Substitutions in a nanobody against Nonlabens dihydrolipoamide dehydrogenase

The target is dihydrolipoamide dehydrogenase from Nonlabens: MKYITILFALAITLTSCNSNDDFIDTDTDTIAQSFETRPVNFTAPDYEVVIQTPNNIDQFENDMTLVYRLFEVDENAGDVWELLPQVIYTDFGEFQYNYDATTTDTRIFINAPASTDLNQLSTEQISNQIFRIVRIPVGLFSSELDLNNYDAVMNAVGLDTQDIMVIE

The starting nanobody, numbered sequentially: QVQLVESGGGLVQPGGSLRLSCAASGSIADFYLVGWYRQAPGEQRESVASMTSDGSTNYADSVKGRFTISRDNAKNTVALQMNSLKPEDTAVYYCHALKKEGGRFSHYWGQGTQVTVSS

Co-folded model of the target and the binder:
Amino acid sequence: MKYITILFALAITLTSCNSNDDFIDTDTDTIAQSFETRPVNFTAPDYEVVIQTPNNIDQFENDMTLVYRLFEVDENAGDVWELLPQVIYTDFGEFQYNYDATTTDTRIFINAPASTDLNQLSTEQISNQIFRIVRIPVGLFSSELDLNNYDAVMNAVGLDTQDIMVIE
Amino acid sequence: QVQLVESGGGLVQPGGSLRLSCAASGSIADFYLVGWYRQAPGEQRESVASMTSDGSTNYADSVKGRFTISRDNAKNTVALQMNSLKPEDTAVYYCHALKKEGGRFSHYWGQGTQVTVSS
């Protein structure tokens, strides 16, 4: 009876060590995240907005950031999200919606060739724009994934609409 | 579904004022965006004024300083105060809202109210 108790105590010690190692695993680089902006406006001269990553979200330098612009609300097809960079052709030249990202923010901006007069941008082009940002850990990224297909991306990374955090 | 009903349009002389009102059949506190568009004959519809849920406003350059958007969440109304009216402001004015429901966006439009600025 005394010797069985000793063996049982050693088994408990081994289990505790394994449990502590598993519990300390803080690798969140396997979980995709998505954010949605409120309506934003691009104003001269920079035509840019900076979207801060929420403080309660850890972000890694290896994560891929994708940005989609709400292009259309269609009664049949639903919301149409278009991947940035997106080039727009106008009668006064071309411009694009573009972005860059750090571990703390995503900067969304309009740029264009010098020959395009940005003062001719319409209210529809610069006001009340809505974006979705998807951050994909490198481990979830697949070269077979069509990044232009927003729904395919969300499905592939295991996100649905209730997982999208609206940024205030 | 949300219904939007405009009122307050009419005939006014240049330099005059009008106040447009939009009554919503449901709570406007939930809207991402509320606003006013206008369309003159032979022209594309254009945004005139908008307001986000946090109260931030945006105005077309042609109306800045003359028009003021406001809303009353308790009465579920959106208003457009139009001062120093010009003949170029002649158009049908539409109340607009953008709402997110079940993860999807929906546009809501009123039927429009005519504003005519003429001597």

Every structure and effect on binding here is a computational prediction, not a measurement.

The first mutant changes binder isoleucine 28 to valine and lysine 100 to histidine. Ile28 has no steady contact, while Lys100 forms a salt bridge with target Glu36, near target Arg132. The binder is now predicted to bind far less readily. No reliable pose emerges, plausibly because mostly neutral histidine cannot maintain the bridge.

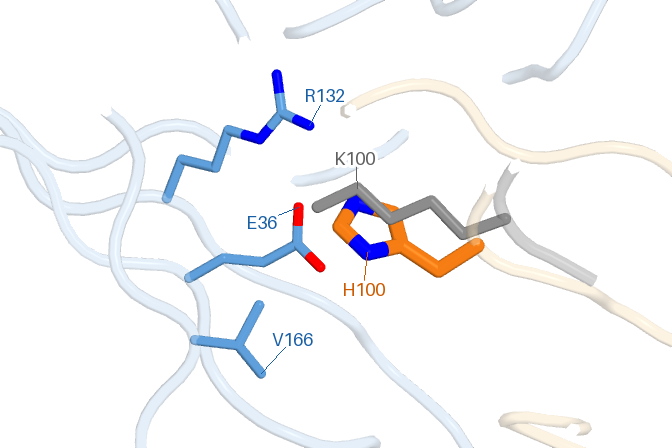
Lysine 100 (gray) to histidine (orange), with target Glu36, Arg132 and Val166 (blue). Only one of the repeated predictions is pictured each time, with dashes for its possible hydrogen bonds; the text goes by what most predictions agree on, which may be fewer bonds.

Next come tyrosine 32 to lysine and phenylalanine 105 to lysine. Tyr32 hydrogen-bonds to target Glu36 and rests against Pro39 and Ile130. Phe105 nestles among target Glu36, Leu70, Val73, Asp79, Trp81 and Ile130. Here's the deal: predicted binding is much worse. The binder cannot be placed confidently, and charged chains probably suit these largely nonpolar contacts poorly.

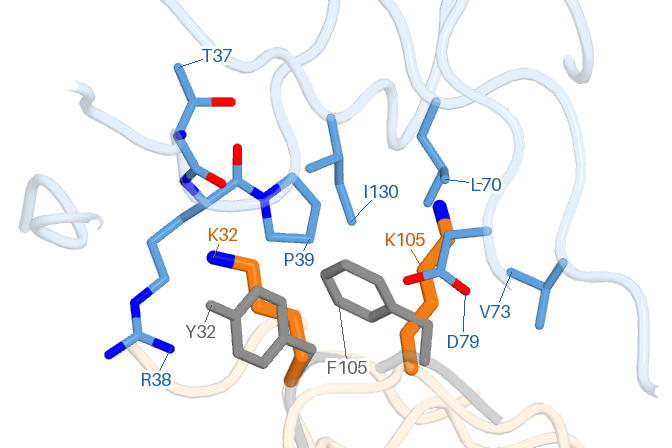
Tyrosine 32 and phenylalanine 105 to lysine, overlaid on the earlier pose by target Pro39, Leu70 and Ile130.

The same two rings are replaced again, tyrosine 32 to valine and phenylalanine 105 to tryptophan. The model suggests this greatly hinders recognition. No convincing complex forms. Valine may be too short or tryptophan too bulky, so hydrophobicity alone seems insufficient.

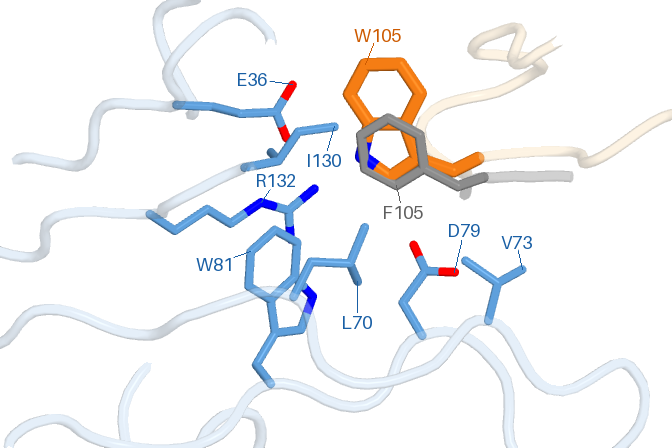
Phenylalanine 105 to tryptophan, overlaid on the earlier pose by target Leu70, Trp81 and Ile130.

Serine 53 to lysine and arginine 104 to leucine alter lighter contacts: Ser53 grazes target Arg38, and Arg104 skims target Ala77, Gly78 and Asp79. Bottom line: far poorer predicted binding. The placement is uncertain, though Lys53 might repel target Arg38.

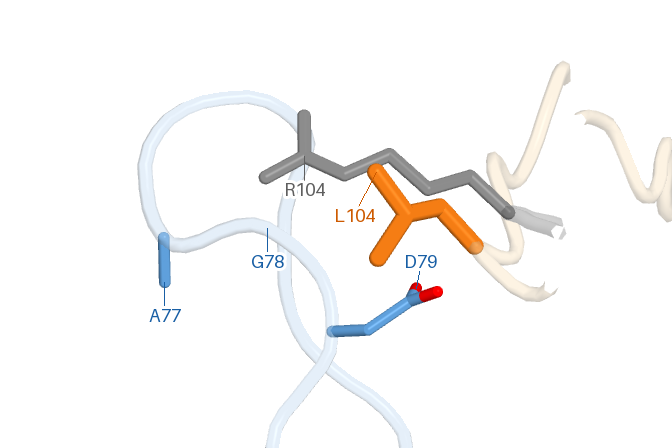
Arginine 104 to leucine, with target Ala77, Gly78 and Asp79.

Another mutant pairs serine 53 to aspartate with serine 106 to valine. These serines only brush target Arg38 and Val73, respectively. It is predicted to outperform the starting nanobody and becomes the best design so far. Binder Asp53 and Asp54 both gain salt bridges to target Arg38, while Val106 makes no steady contact. Charge pairing is a plausible reason, though neither substitution is tested alone.

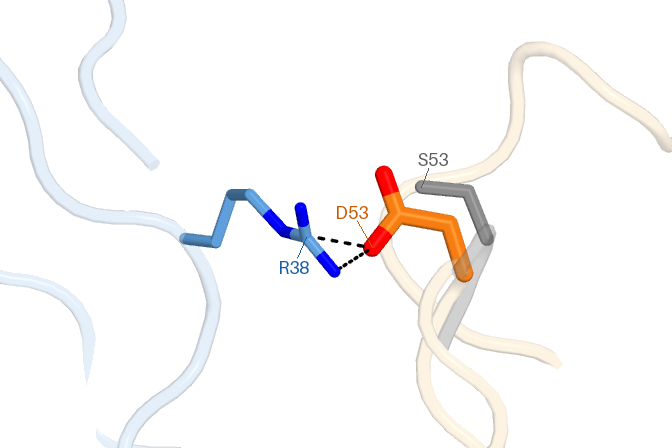
Serine 53 to aspartate, with target Arg38.

On that background, aspartate 53 to serine and phenylalanine 105 to arginine replace a partner of target Arg38 and the ring against target Trp81. Computed binding drops sharply. There is no dependable pose, and burying arginine in a hydrophobic patch is probably costly.

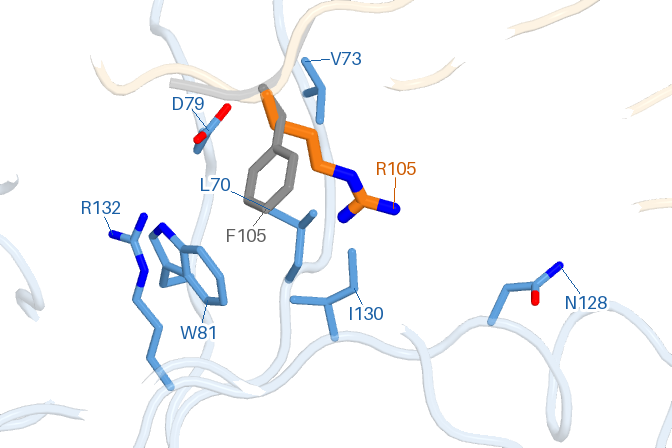
Phenylalanine 105 to arginine, overlaid on the earlier pose by target Leu70, Val73 and Trp81.

Now take asparagine 58 to alanine with phenylalanine 105 to leucine. Asn58 hydrogen-bonds to target Asn41, Ser127 and Asn128, and Phe105 covers the hydrophobic patch. This binder is expected to bind much less readily. Its position is unresolved, but alanine cannot make those side-chain bonds, and leucine may cover too little surface.

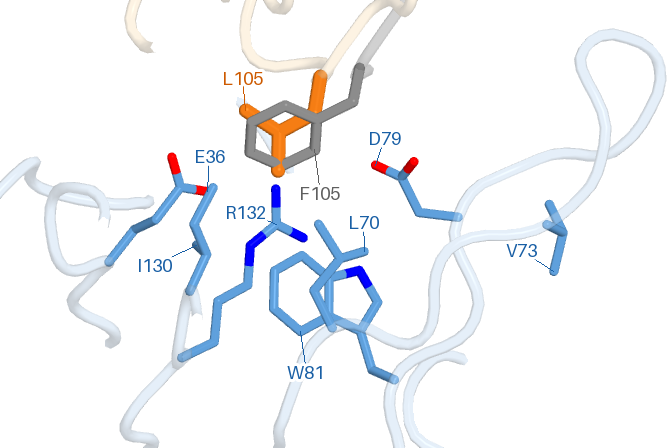
Phenylalanine 105 to leucine, with target Leu70, Trp81 and Ile130.

Tyrosine 32 to glycine and serine 50 to glycine change the hydrogen-bond partners of target Glu36 and Asn128, respectively. The story here is far worse predicted binding. No trustworthy pose remains, perhaps because glycine both removes side-chain contacts and loosens the backbone.

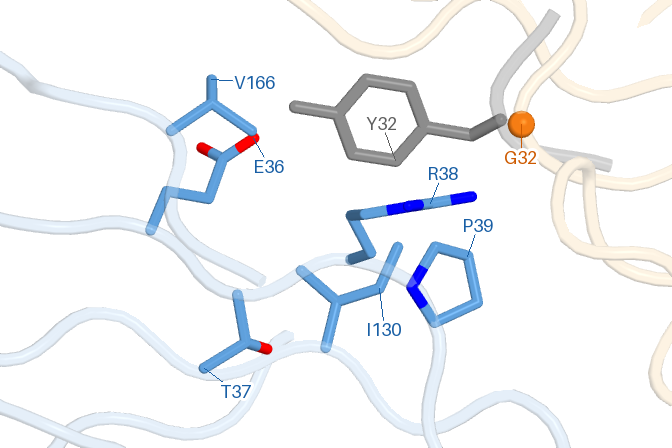
Tyrosine 32 to glycine, with target Glu36, Pro39 and Ile130.

Next are aspartate 53 to asparagine and glycine 103 to alanine. Asp53 pairs with target Arg38, and Gly103 lightly touches target Asp79, Arg132 and Thr161. Modelling suggests severely hindered recognition. With no clear pose, the lost charge and crowding at binder position 103 are both candidate explanations.

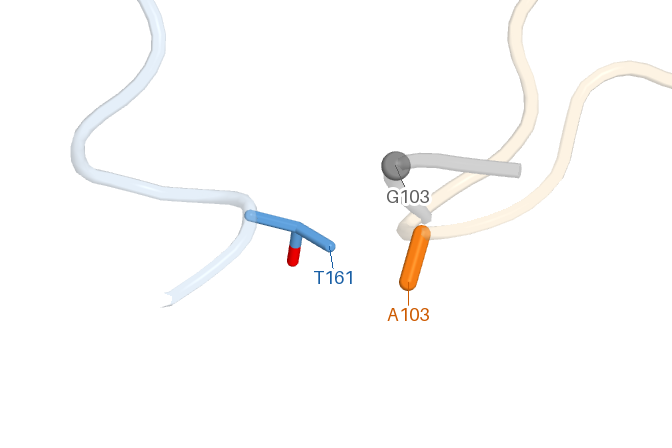
Glycine 103 to alanine, overlaid on the earlier pose by target Thr161.

Leucine 33 to serine comes with serine 56 to leucine. Leu33 lies against target Pro39 and Asn128, while Ser56 has no consistent partner. The upshot: much poorer computed binding. Leu56 reaches target Asn41, but Ser33 only grazes target Asn128, and binder Asp54 loses its bridge to target Arg38. The new packing apparently cannot offset the losses.

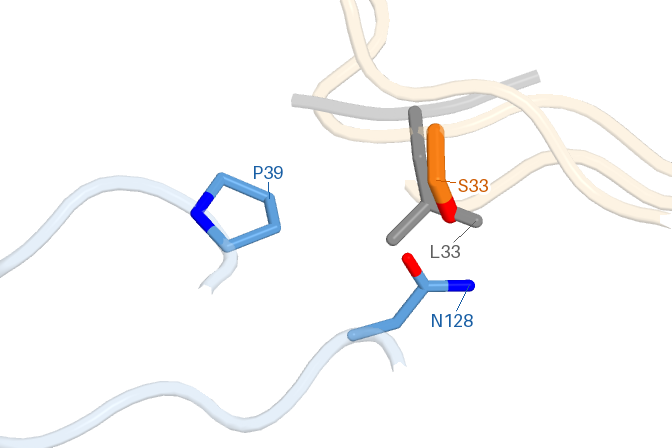
Leucine 33 to serine, with target Pro39 and Asn128.

Tyrosine 59 to methionine joins phenylalanine 105 to leucine. Tyr59 just brushes target Thr123, whereas Phe105 packs extensively. This mutant is predicted to fall far short of the best design so far. It has no reliable pose either, which casts suspicion on Leu105 without isolating it.

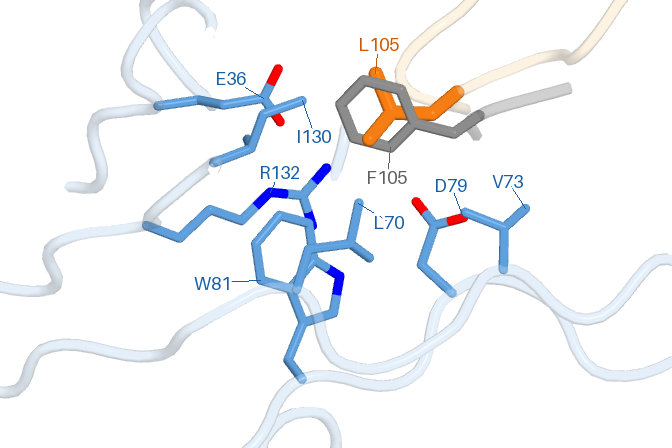
Phenylalanine 105 to leucine, with target Val73, Asp79 and Trp81.

Aspartate 54 to glutamate and arginine 104 to lysine come next. Asp54 bridges to target Arg38, and Arg104 now hydrogen-bonds to the backbone of target Asp74 and Glu75. Predicted binding stays about level, and neither substitution is kept. Glu54 retains the bridge, Lys104 merely skims target Asp79, and binder Thr52 leaves target Pro39. The lost contacts seem dispensable, at least with the charges preserved.

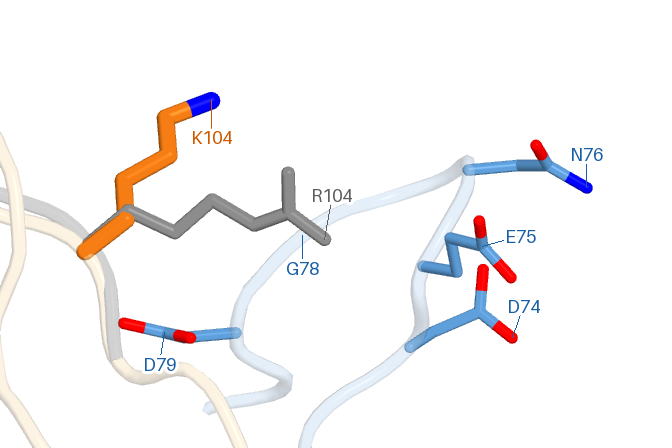
Arginine 104 to lysine, with target Asp74, Glu75 and Asp79.

Asparagine 58 to lysine and phenylalanine 105 to arginine alter the hydrogen bonding around target Ser127 and the packing around target Trp81. The binder is now modelled as binding far less readily. No confident placement results, and either long, charged side chain could be a poor fit.

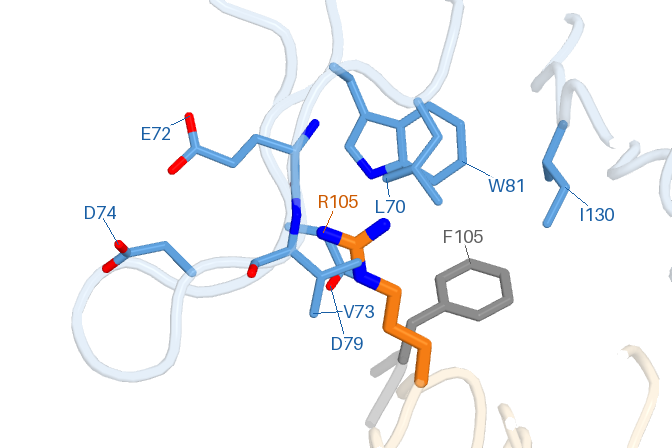
Phenylalanine 105 to arginine, overlaid on the earlier pose by target Val73, Asp79 and Trp81.

Aspartate 53 to phenylalanine and lysine 100 to arginine change the salt-bridge partners of target Arg38 and Glu36, respectively. Here's how it goes: predicted binding is better, and both carry forward. Phe53 leans on target Arg38 and Pro39, though binder Asp54 stops packing against Arg38. Arg100 keeps its bridge and reaches target Val166, while binder Gly103 gains a backbone hydrogen bond to target Arg132. Arginine may help by adding reach with the same charge, but Phe53 could contribute too.

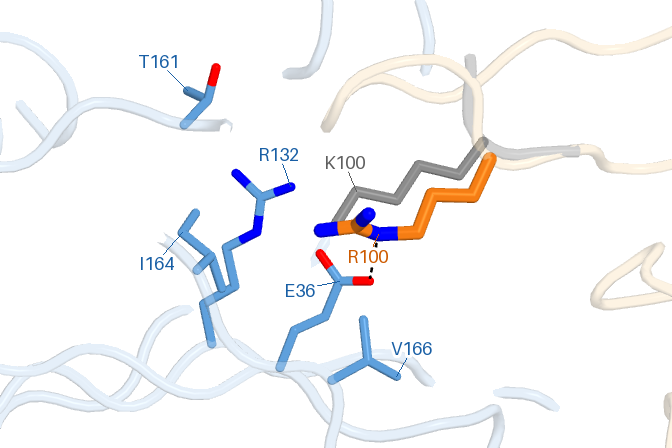
Lysine 100 to arginine, with target Glu36, Arg132 and Val166.

Tyrosine 32 to arginine and arginine 100 to tyrosine swap two binder residues that both engage target Glu36. The model points to greatly hindered recognition. No clear pose survives, suggesting that the ring, the charge or both must stay where they are.

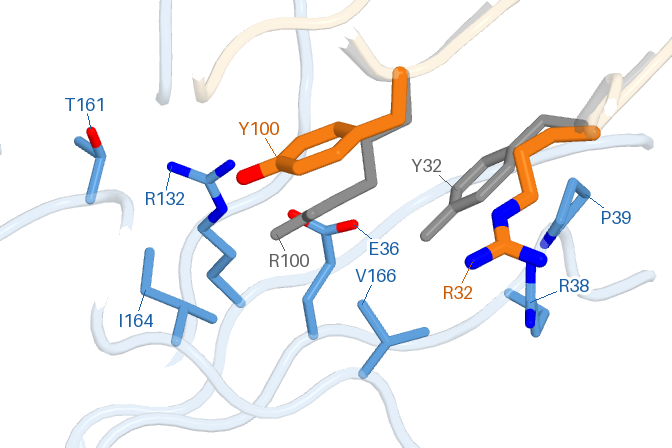
Tyrosine 32 to arginine and arginine 100 to tyrosine, overlaid on the earlier pose by target Glu36, Pro39 and Val166.

Phenylalanine 53 to serine is paired with threonine 57 to lysine. Phe53 rests on target Arg38 and Pro39, while Thr57 has no stable contact. In short: improved predicted binding, and both are kept. Ser53 only grazes target Arg38 and Lys57 finds no steady partner, so the contacts don't explain the gain.

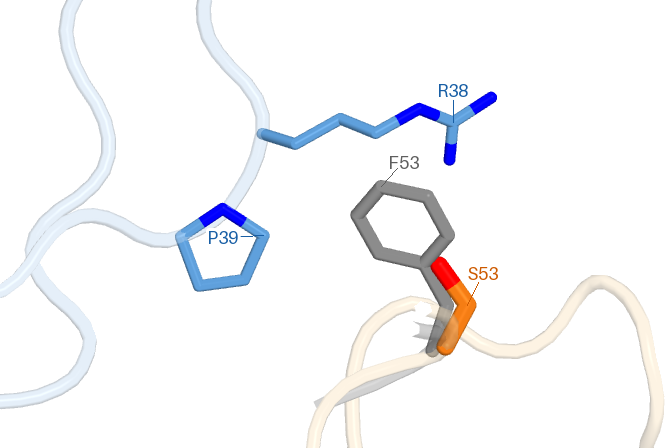
Phenylalanine 53 to serine, with target Arg38 and Pro39.

Leucine 98 to asparagine accompanies glycine 103 to aspartate. Leu98 brushes target Ile130, and Gly103 makes a backbone hydrogen bond with target Arg132. Computed binding falls steeply. The pose is uncertain, as with alanine at 103, so this loop may need glycine, though Asn98 could also be responsible.

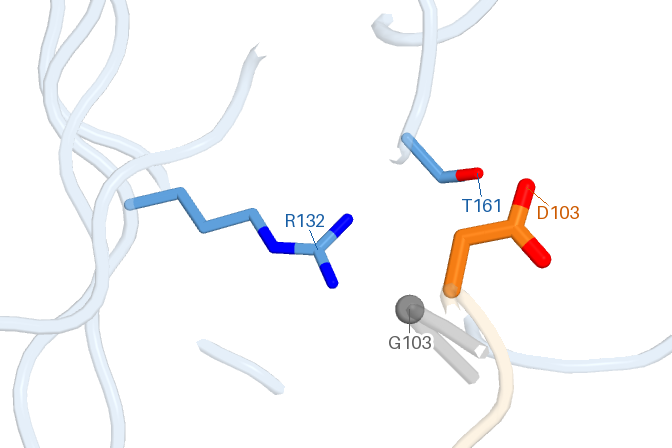
Glycine 103 to aspartate, overlaid on the earlier pose by target Arg132 and Thr161.

The best design overall, predicted to bind far better than the start, carries threonine 57 to lysine, lysine 100 to arginine and serine 106 to valine: QVQLVESGGGLVQPGGSLRLSCAASGSIADFYLVGWYRQAPGEQRESVASMTSDGSKNYADSVKGRFTISRDNAKNTVALQMNSLKPEDTAVYYCHALKREGGRFVHYWGQGTQVTVSS

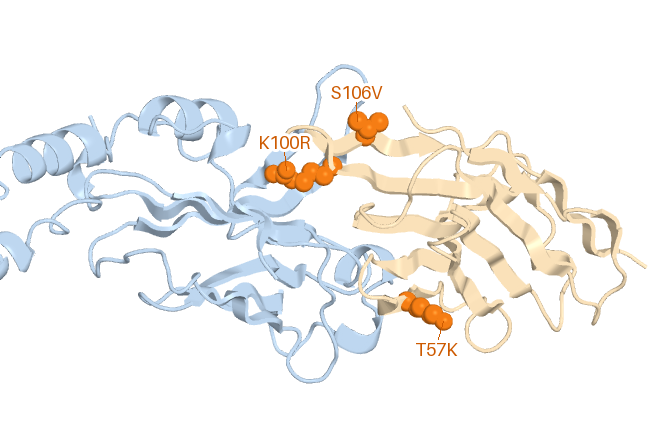
The final complex, with the target pale blue, the binder pale orange and side chains that differ from the start as orange spheres.

For this target, the predictions favor two aromatic anchors on the binder: Phe105 on the target's Leu70, Val73, Trp81 and Ile130 patch, and Tyr32 against target Glu36 and Pro39. They also favor a positive residue at binder position 100 facing target Glu36, with arginine in the best design. Around target Asn128, keep the binder's nonpolar Leu33 and hydrogen-bonding Ser50 and Asn58. Keep binder Gly103 beside target Arg132 as well. Binder position 53 looks more permissive, since serine, aspartate and phenylalanine all appear in improved designs.

The predictions argue against replacing either anchor, even with another hydrophobic residue, neutralizing position 100 or enlarging position 103. Because every mutant changes two residues, these preferences remain inferences.